Shaping a minibinder for an SRPBCC family protein

The starting design is an 81-residue helical minibinder against an SRPBCC family protein, or possibly one domain of it, from a Gammaproteobacteria bacterium.

Target: MAKASVVNEFEVDPNLLWGKVKQFNNMHEHLPSMITSCELQGTGQGAKRICGTENGPILETLQLLDDANMTLEYSIDNEDAPMPVSNYLGTVSVKKLADQQAEFTWSAVFEPKGMPEAEVVAMLEGAFNALQASLVESV

Starting design: MTEEERRARALRRVEALAEREGVPLSLVLAVFGPAYYVYQQDPDYLAEGEEEAEDDGLSEADLRRILRMARANDPAYRRRR

Structure prediction before any mutation:
Amino acid sequence: MAKASVVNEFEVDPNLLWGKVKQFNNMHEHLPSMITSCELQGTGQGAKRICGTENGPILETLQLLDDANMTLEYSIDNEDAPMPVSNYLGTVSVKKLADQQAEFTWSAVFEPKGMPEAEVVAMLEGAFNALQASLVESV
Amino acid sequence: MTEEERRARALRRVEALAEREGVPLSLVLAVFGPAYYVYQQDPDYLAEGEEEAEDDGLSEADLRRILRMARANDPAYRRRR
């Protein structure tokens, strides 16, 4: 079981940031380098997110939505997803440091598939950093 | 050449691309990983007949595509899609 994790601090209202994060939507706006379309089916815990890529879809489920701790967990559901991972569980959280200061964590546990663990971790950390930057900018 | 060696060569080319073009390596790697993973599963995935792929499976057209996609998330580039 491998892990990738990115932790950064941003000068942003933590509640507004969490408000964006928990929408679980619009991934094509935040990771356009990778995601070409995004469809959300349902809202809140149990919602399914269909992310289109040039290489096929990534199907995800919002497994846990914890507003009190500003934390969510999501899975990648399709084994034929164009990602070198299996048994993927992602965790995204926001922590209030001050009124305009947030700690933003994006992490995942997974089994590497078809590529060395270190390369998969670098790929995921790149995506997580890009997602964090875009979501913060959108606040 | 082993699959590991082929991937290592491809990785060195995309690292050089990031440095040459001044795009954050992390963005280039985020694009490269899934694309190369798909190539490993289906070698015909890369556009056949557009440009000759090197021994590592990446053509110059593939490198240009990787760069374009990475720039879509690069704030210094002021994102254009």

Every structure and binding outcome here is a prediction, with no measured affinity behind it.

The binder's second helix lays Pro34 against the target's Met83 and Met123, and Tyr37 against the target loops around Pro82 and Met115. Its third helix brings Met69, Ala72 and Asn73 to the target loop around Ser33. Salt bridges join binder Arg7 to target Glu119 and binder Arg65 to target Glu54. Each mutant is built on the best design so far, called the reference, and compared with it.

What does p.Gln40Glu do in the second helix? The mutant comes out far behind in the prediction. Gln40 hydrogen-bonds to the backbone of the target's Gly114, whereas with glutamate the model cannot settle on a pose. Glutamate has a similar shape, but its charge and lack of a side-chain hydrogen-bond donor may suit this loop poorly.

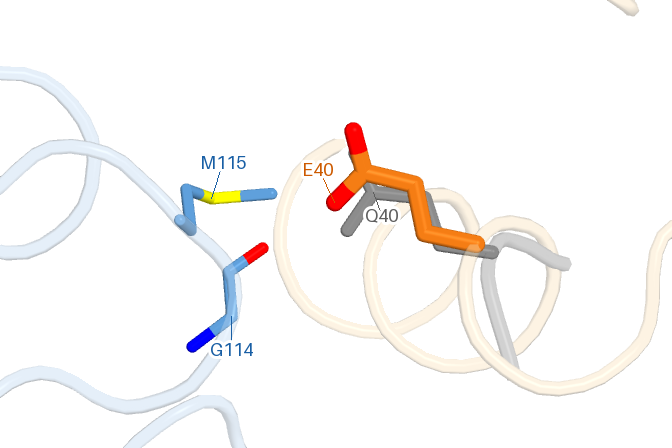
p.Gln40Glu near target Gly114 and Met115, with the old side chain gray, the new one orange and target residues blue. Throughout, dashed lines are the polar contacts of just the one model drawn; the text follows the consensus of the predictions, so the two can differ.

How do p.Leu29Ala, p.Gly33Val and p.Pro34Trp fare together in that helix? The modelled interface improves, and this mutant becomes the reference. Ala29 gives up a marginal contact, Val33 rests on the target's Glu119 and Met123 where glycine made little contact, and Trp34 lies against target Met34 and Met123. Gln40 loses its hydrogen bond. Added nonpolar bulk plausibly suits these methionines, though no single mutation can be credited.

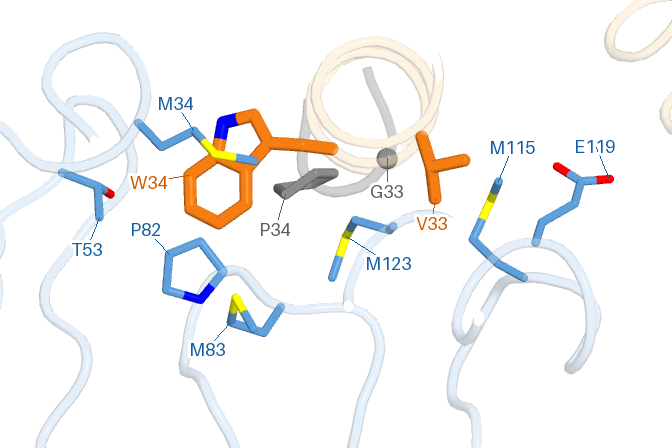
p.Pro34Trp and p.Gly33Val among target Met34, Met83, Glu119 and Met123.

What about p.Ala30Phe and p.Trp34Leu, with p.Ala72Arg in the third helix? The combination is computed to be unfavorable. Phe30 adds contacts with the target's Leu31 and Ala127, and Arg72 settles against target Ser33, which binder Met69 stops packing against. Leu34 trades target Met123 for Met83. Crowding at position 30 or lost bulk at 34 could be responsible.

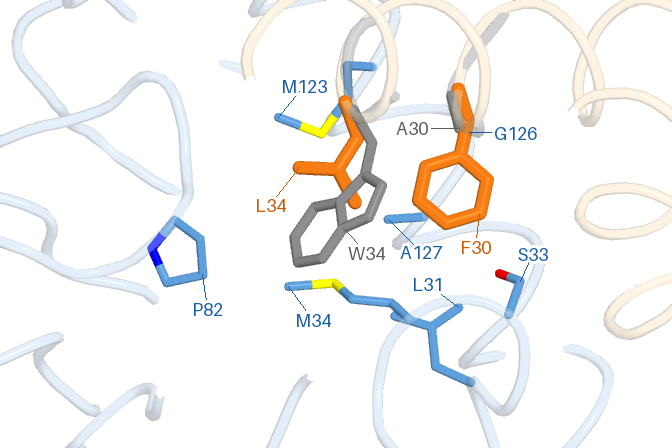
p.Trp34Leu and p.Ala30Phe near target Leu31, Met34, Met123 and Gly126.

How does p.Arg78Ser, in the fourth helix, turn out? It is predicted to diminish binding. Arginine lies against the target's Pro32 and hydrogen-bonds to its Ser134. Serine holds no lasting contact, presumably because it is too short.

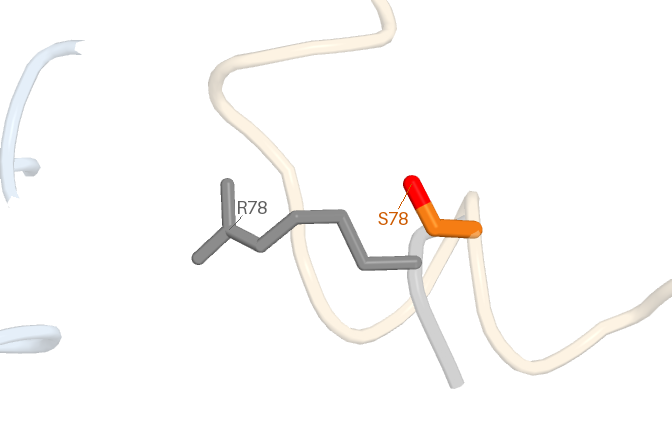
p.Arg78Ser, with the old binder laid onto the new pose and no target residue near enough to draw.

What follows from p.Glu4Asp in the first helix? This mutant comes out ahead in the prediction and is the new reference. Glutamate has no stable contact, and the shorter aspartate only grazes the target's Pro116, so the contacts do not explain the gain.

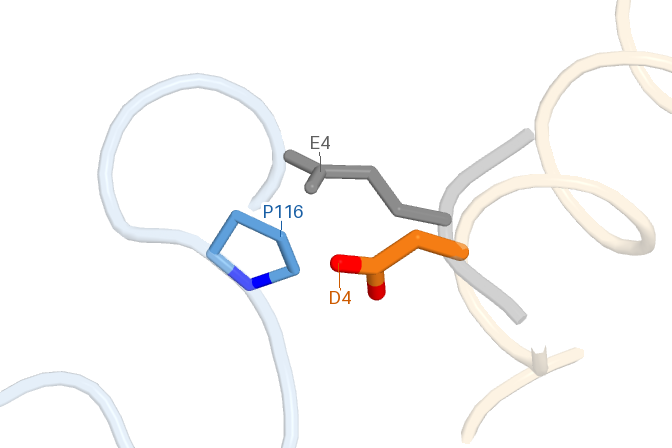
p.Glu4Asp beside target Pro116.

And p.Ala30Arg, in the second helix? By the model, the mutant is far less likely to bind. Alanine sits against the target's Met123 and Gly126, while arginine yields no reliable pose. The helices probably approach too closely here for a long, charged side chain, and tight space would also fit the result with phenylalanine.

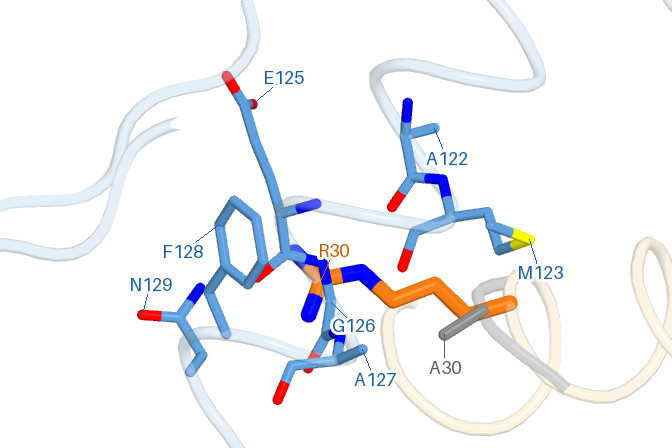
p.Ala30Arg laid onto the earlier design's pose, near target Met123, Gly126 and Ala127.

What happens with p.Leu27Phe, earlier in the same helix? The prediction hardly moves, and the reference stays. Phenylalanine rests on the target's Ala130, which leucine only brushes, while binder Trp34 loses target Thr53 and gains a hydrogen bond to the backbone of target Pro82. An extra contact need not bring a net gain.

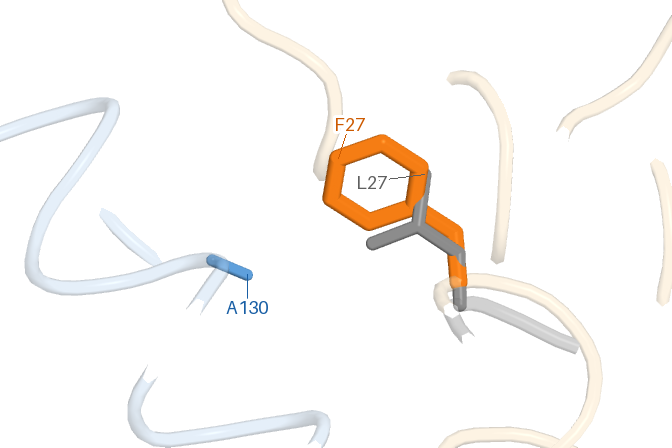
p.Leu27Phe beside target Ala130.

Where do p.Val33Gly, p.Trp34Leu and p.Tyr37Phe leave the second helix? The modelled interface deteriorates. Gly33 gives up valine's packing on the target's Glu119 and Met123. Leu34 keeps the methionines but misses target Thr53 and Ile58, both of which tryptophan reaches in the current reference. Phe37 retains the ring contacts but lacks the hydroxyl, and the hydrogen bond to the target's Met83 backbone disappears. Each loss could contribute.

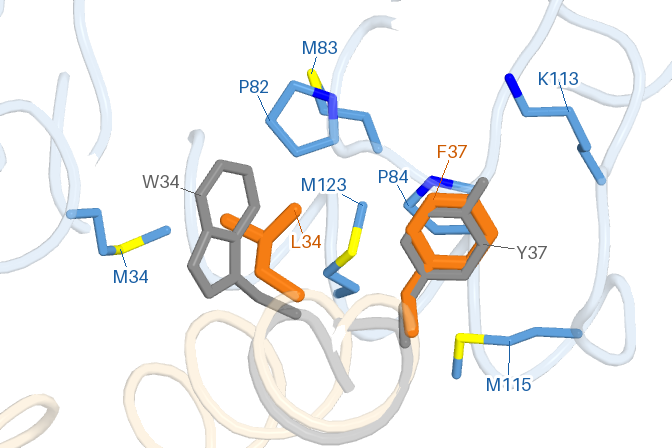
p.Tyr37Phe and p.Trp34Leu near target Met34, Pro82, Met83, Met115 and Met123.

What comes of p.Arg7Glu in the first helix, p.Tyr45His in the loop after the second, and p.Ala72Met in the third? They are computed to be strongly unfavorable. A salt bridge to the target's Glu119 gives way to neighboring negative charges, His45 loses tyrosine's contact with target Asn55, and Met72 packs more fully against target Pro32 and Ser33. Repulsion is a likely contributor, though it is not isolated here.

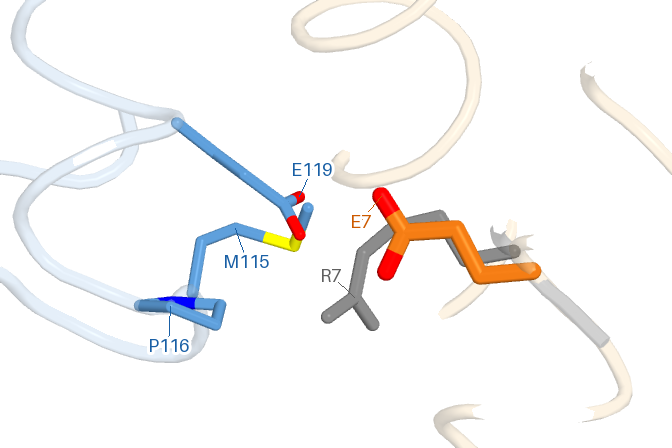
p.Arg7Glu near target Met115, Pro116 and Glu119.

How does p.Arg7Met fare alone? It falls behind in the prediction. Methionine still lies against the target's Met115 and Glu119, but loses Pro116 and cannot form the salt bridge. Together with the glutamate result, this suggests that the positive charge matters beyond the packing of a long chain.

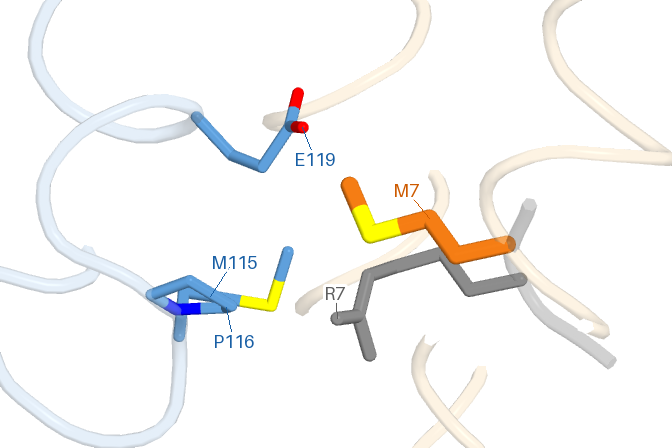
p.Arg7Met near target Met115, Pro116 and Glu119.

What does p.Asn73Leu do in the third helix? It is predicted to boost binding greatly, and the mutant takes over as the reference. Asparagine touches the target's Leu31 and hydrogen-bonds to Ser33. Leucine gives up those bonds and nestles against target Leu31, Pro32 and Met34, while binder Gln40 regains its bond to target Gly114. Covering this nonpolar patch is apparently worth more than polar bonds that must compete with water.

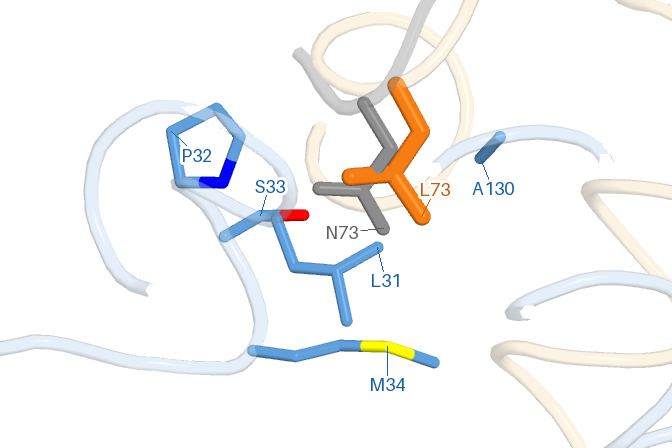
p.Asn73Leu against target Leu31, Pro32, Ser33 and Met34.

What about p.Glu15Arg, in the first helix? The model makes this mutant less likely to bind. Neither side chain keeps a contact with the target. The Gln40 hydrogen bond disappears, but the contacts offer no direct explanation.

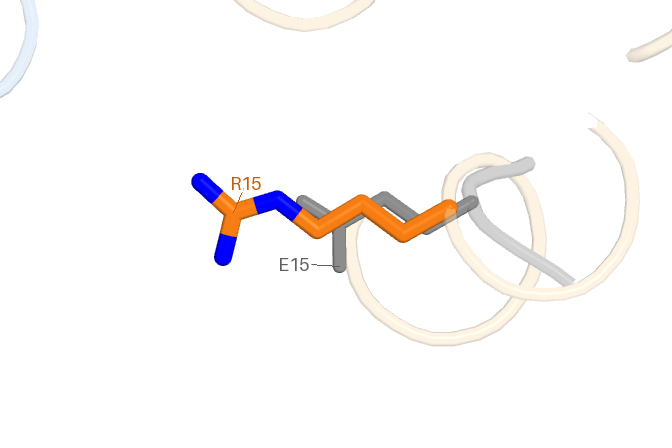
p.Glu15Arg, with no target residue near enough to draw.

How does the second helix respond to p.Val38Ala? Predicted binding is about the same, and the reference is kept. Alanine only skims the target's Asn55, on which valine rests, so that packing seems dispensable. Binder Tyr37 loses target Met115, and the Gln40 bond goes too, without evident cost.

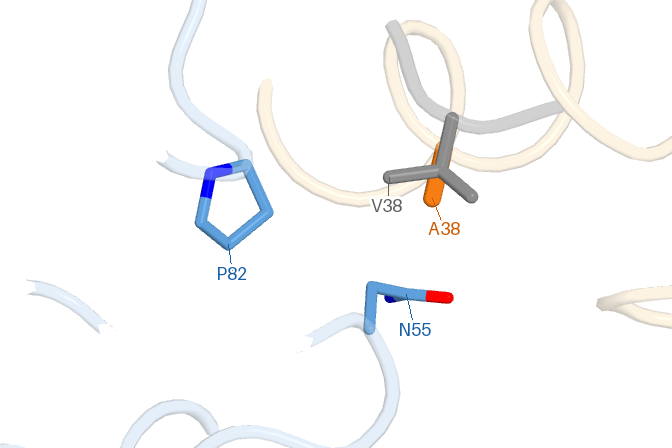
p.Val38Ala near target Asn55 and Pro82.

What if p.Val33Thr, p.Ala72Gly and p.Arg79His change the second, third and fourth helices at once? The modelled interface deteriorates sharply. The more polar Thr33 loses the target's Met115, which valine now touches, and His79 replaces a salt bridge to target Glu137 with a hydrogen bond and packing. Gly72 remains marginal to the interface but may loosen its helix, and neighboring Leu73 loses target Pro32. The blame cannot be divided among them.

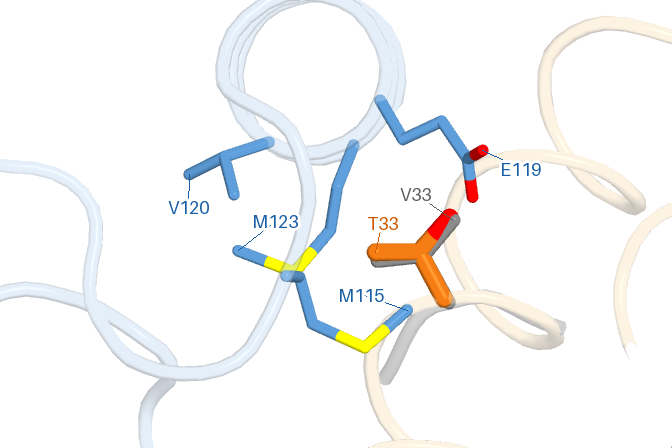
p.Val33Thr near target Met115, Glu119, Val120 and Met123.

And p.Val38Pro, within the second helix? The mutant lands far behind in the prediction. In place of valine's contact with the target's Asn55, there is no dependable pose at all. Since alanine is tolerated, the likely trouble is proline's backbone, which lacks an amide hydrogen and can distort the helix.

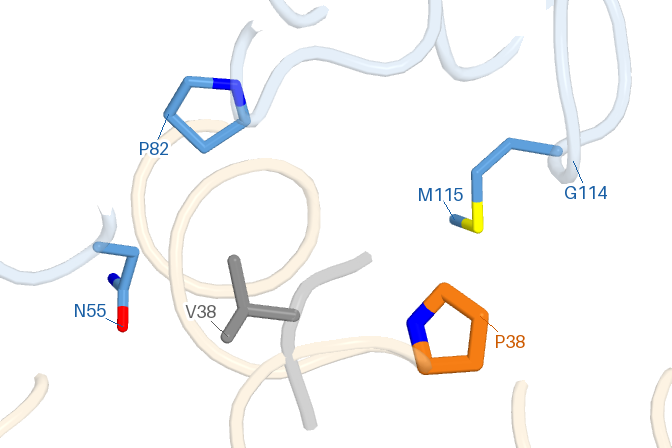
p.Val38Pro laid onto the earlier design's pose, near target Asn55 and Pro82.

What results when p.Val38Ala is joined by p.Gln41Lys in the same helix and p.Asp44Gly in the following loop? The mutant comes out level in the prediction and is not carried forward. Ala38 again just brushes the target's Asn55, and positions 41 and 44 have no persistent contact before or after, which may explain their tolerance.

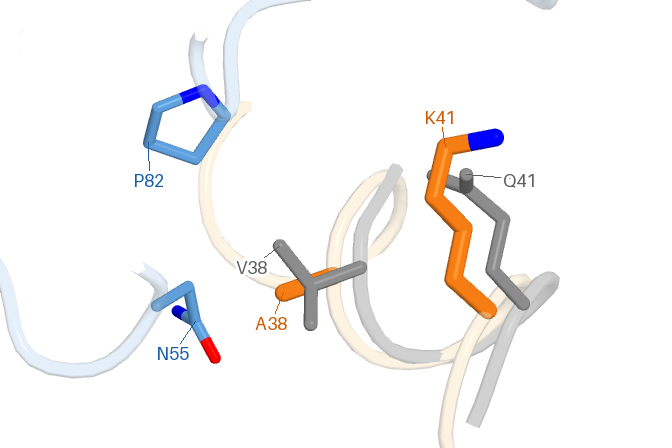
p.Val38Ala and p.Gln41Lys, with target Asn55 and Pro82.

What does p.Gln40Thr do in the second helix? It is computed to be unfavorable. The shorter threonine loses the hydrogen bond to the target's Gly114, and binder Val33 and Trp34 shed some packing. With the glutamate result, this suggests that a long, neutral amide suits the position. The bond alone is probably not the explanation, since other mutants lose it without a predicted penalty.

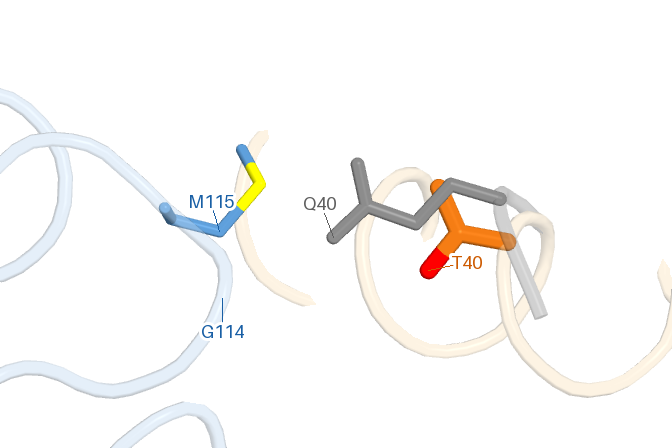
p.Gln40Thr near target Gly114 and Met115.

The best design overall carries p.Glu4Asp, p.Leu29Ala, p.Gly33Val, p.Pro34Trp and p.Asn73Leu. It comes out far ahead of the start in the prediction, with a confidently modelled interface.

Final design: MTEDERRARALRRVEALAEREGVPLSLVAAVFVWAYYVYQQDPDYLAEGEEEAEDDGLSEADLRRILRMARALDPAYRRRR

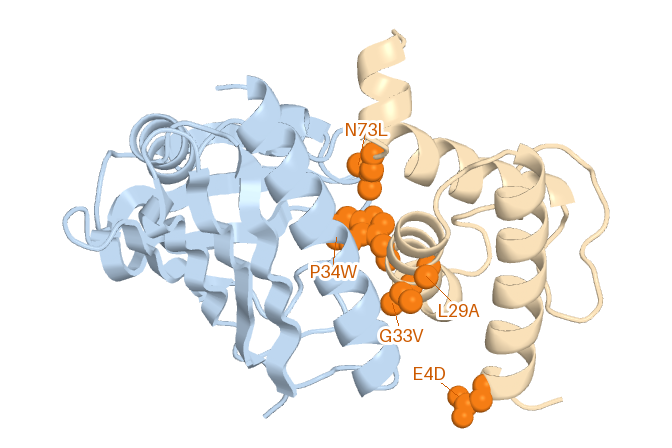
The whole final complex, with the target pale blue, the binder pale orange and side chains that differ from the start as orange spheres.

What, then, does this target want? The predictions favor a nonpolar center, most clearly leucine at binder position 73 against target Leu31, Pro32 and Met34. They also favor Val33 and a large aromatic Trp34 over the target's methionines, with Tyr37 against the loops at target Pro82 and Met115, although these positions are changed only in combinations. Binder position 30, facing target Gly126, appears best kept small.

Around that center, the predictions favor arginine at binder position 7 opposite target Glu119, glutamine at 40 near target Gly114, and a long arginine at 78 reaching target Ser134. Binder Arg65 and Arg79 pair with target Glu54 and Glu137, though neither is tested alone. Asp4 and Glu15 are preferred for reasons the contacts leave open, while positions 27, 38, 41 and 44 allow some change. The predictions weigh against removing the positive charge at 7, putting arginine at 30 or glutamate at 40, and interrupting the main binding helix with proline at 38.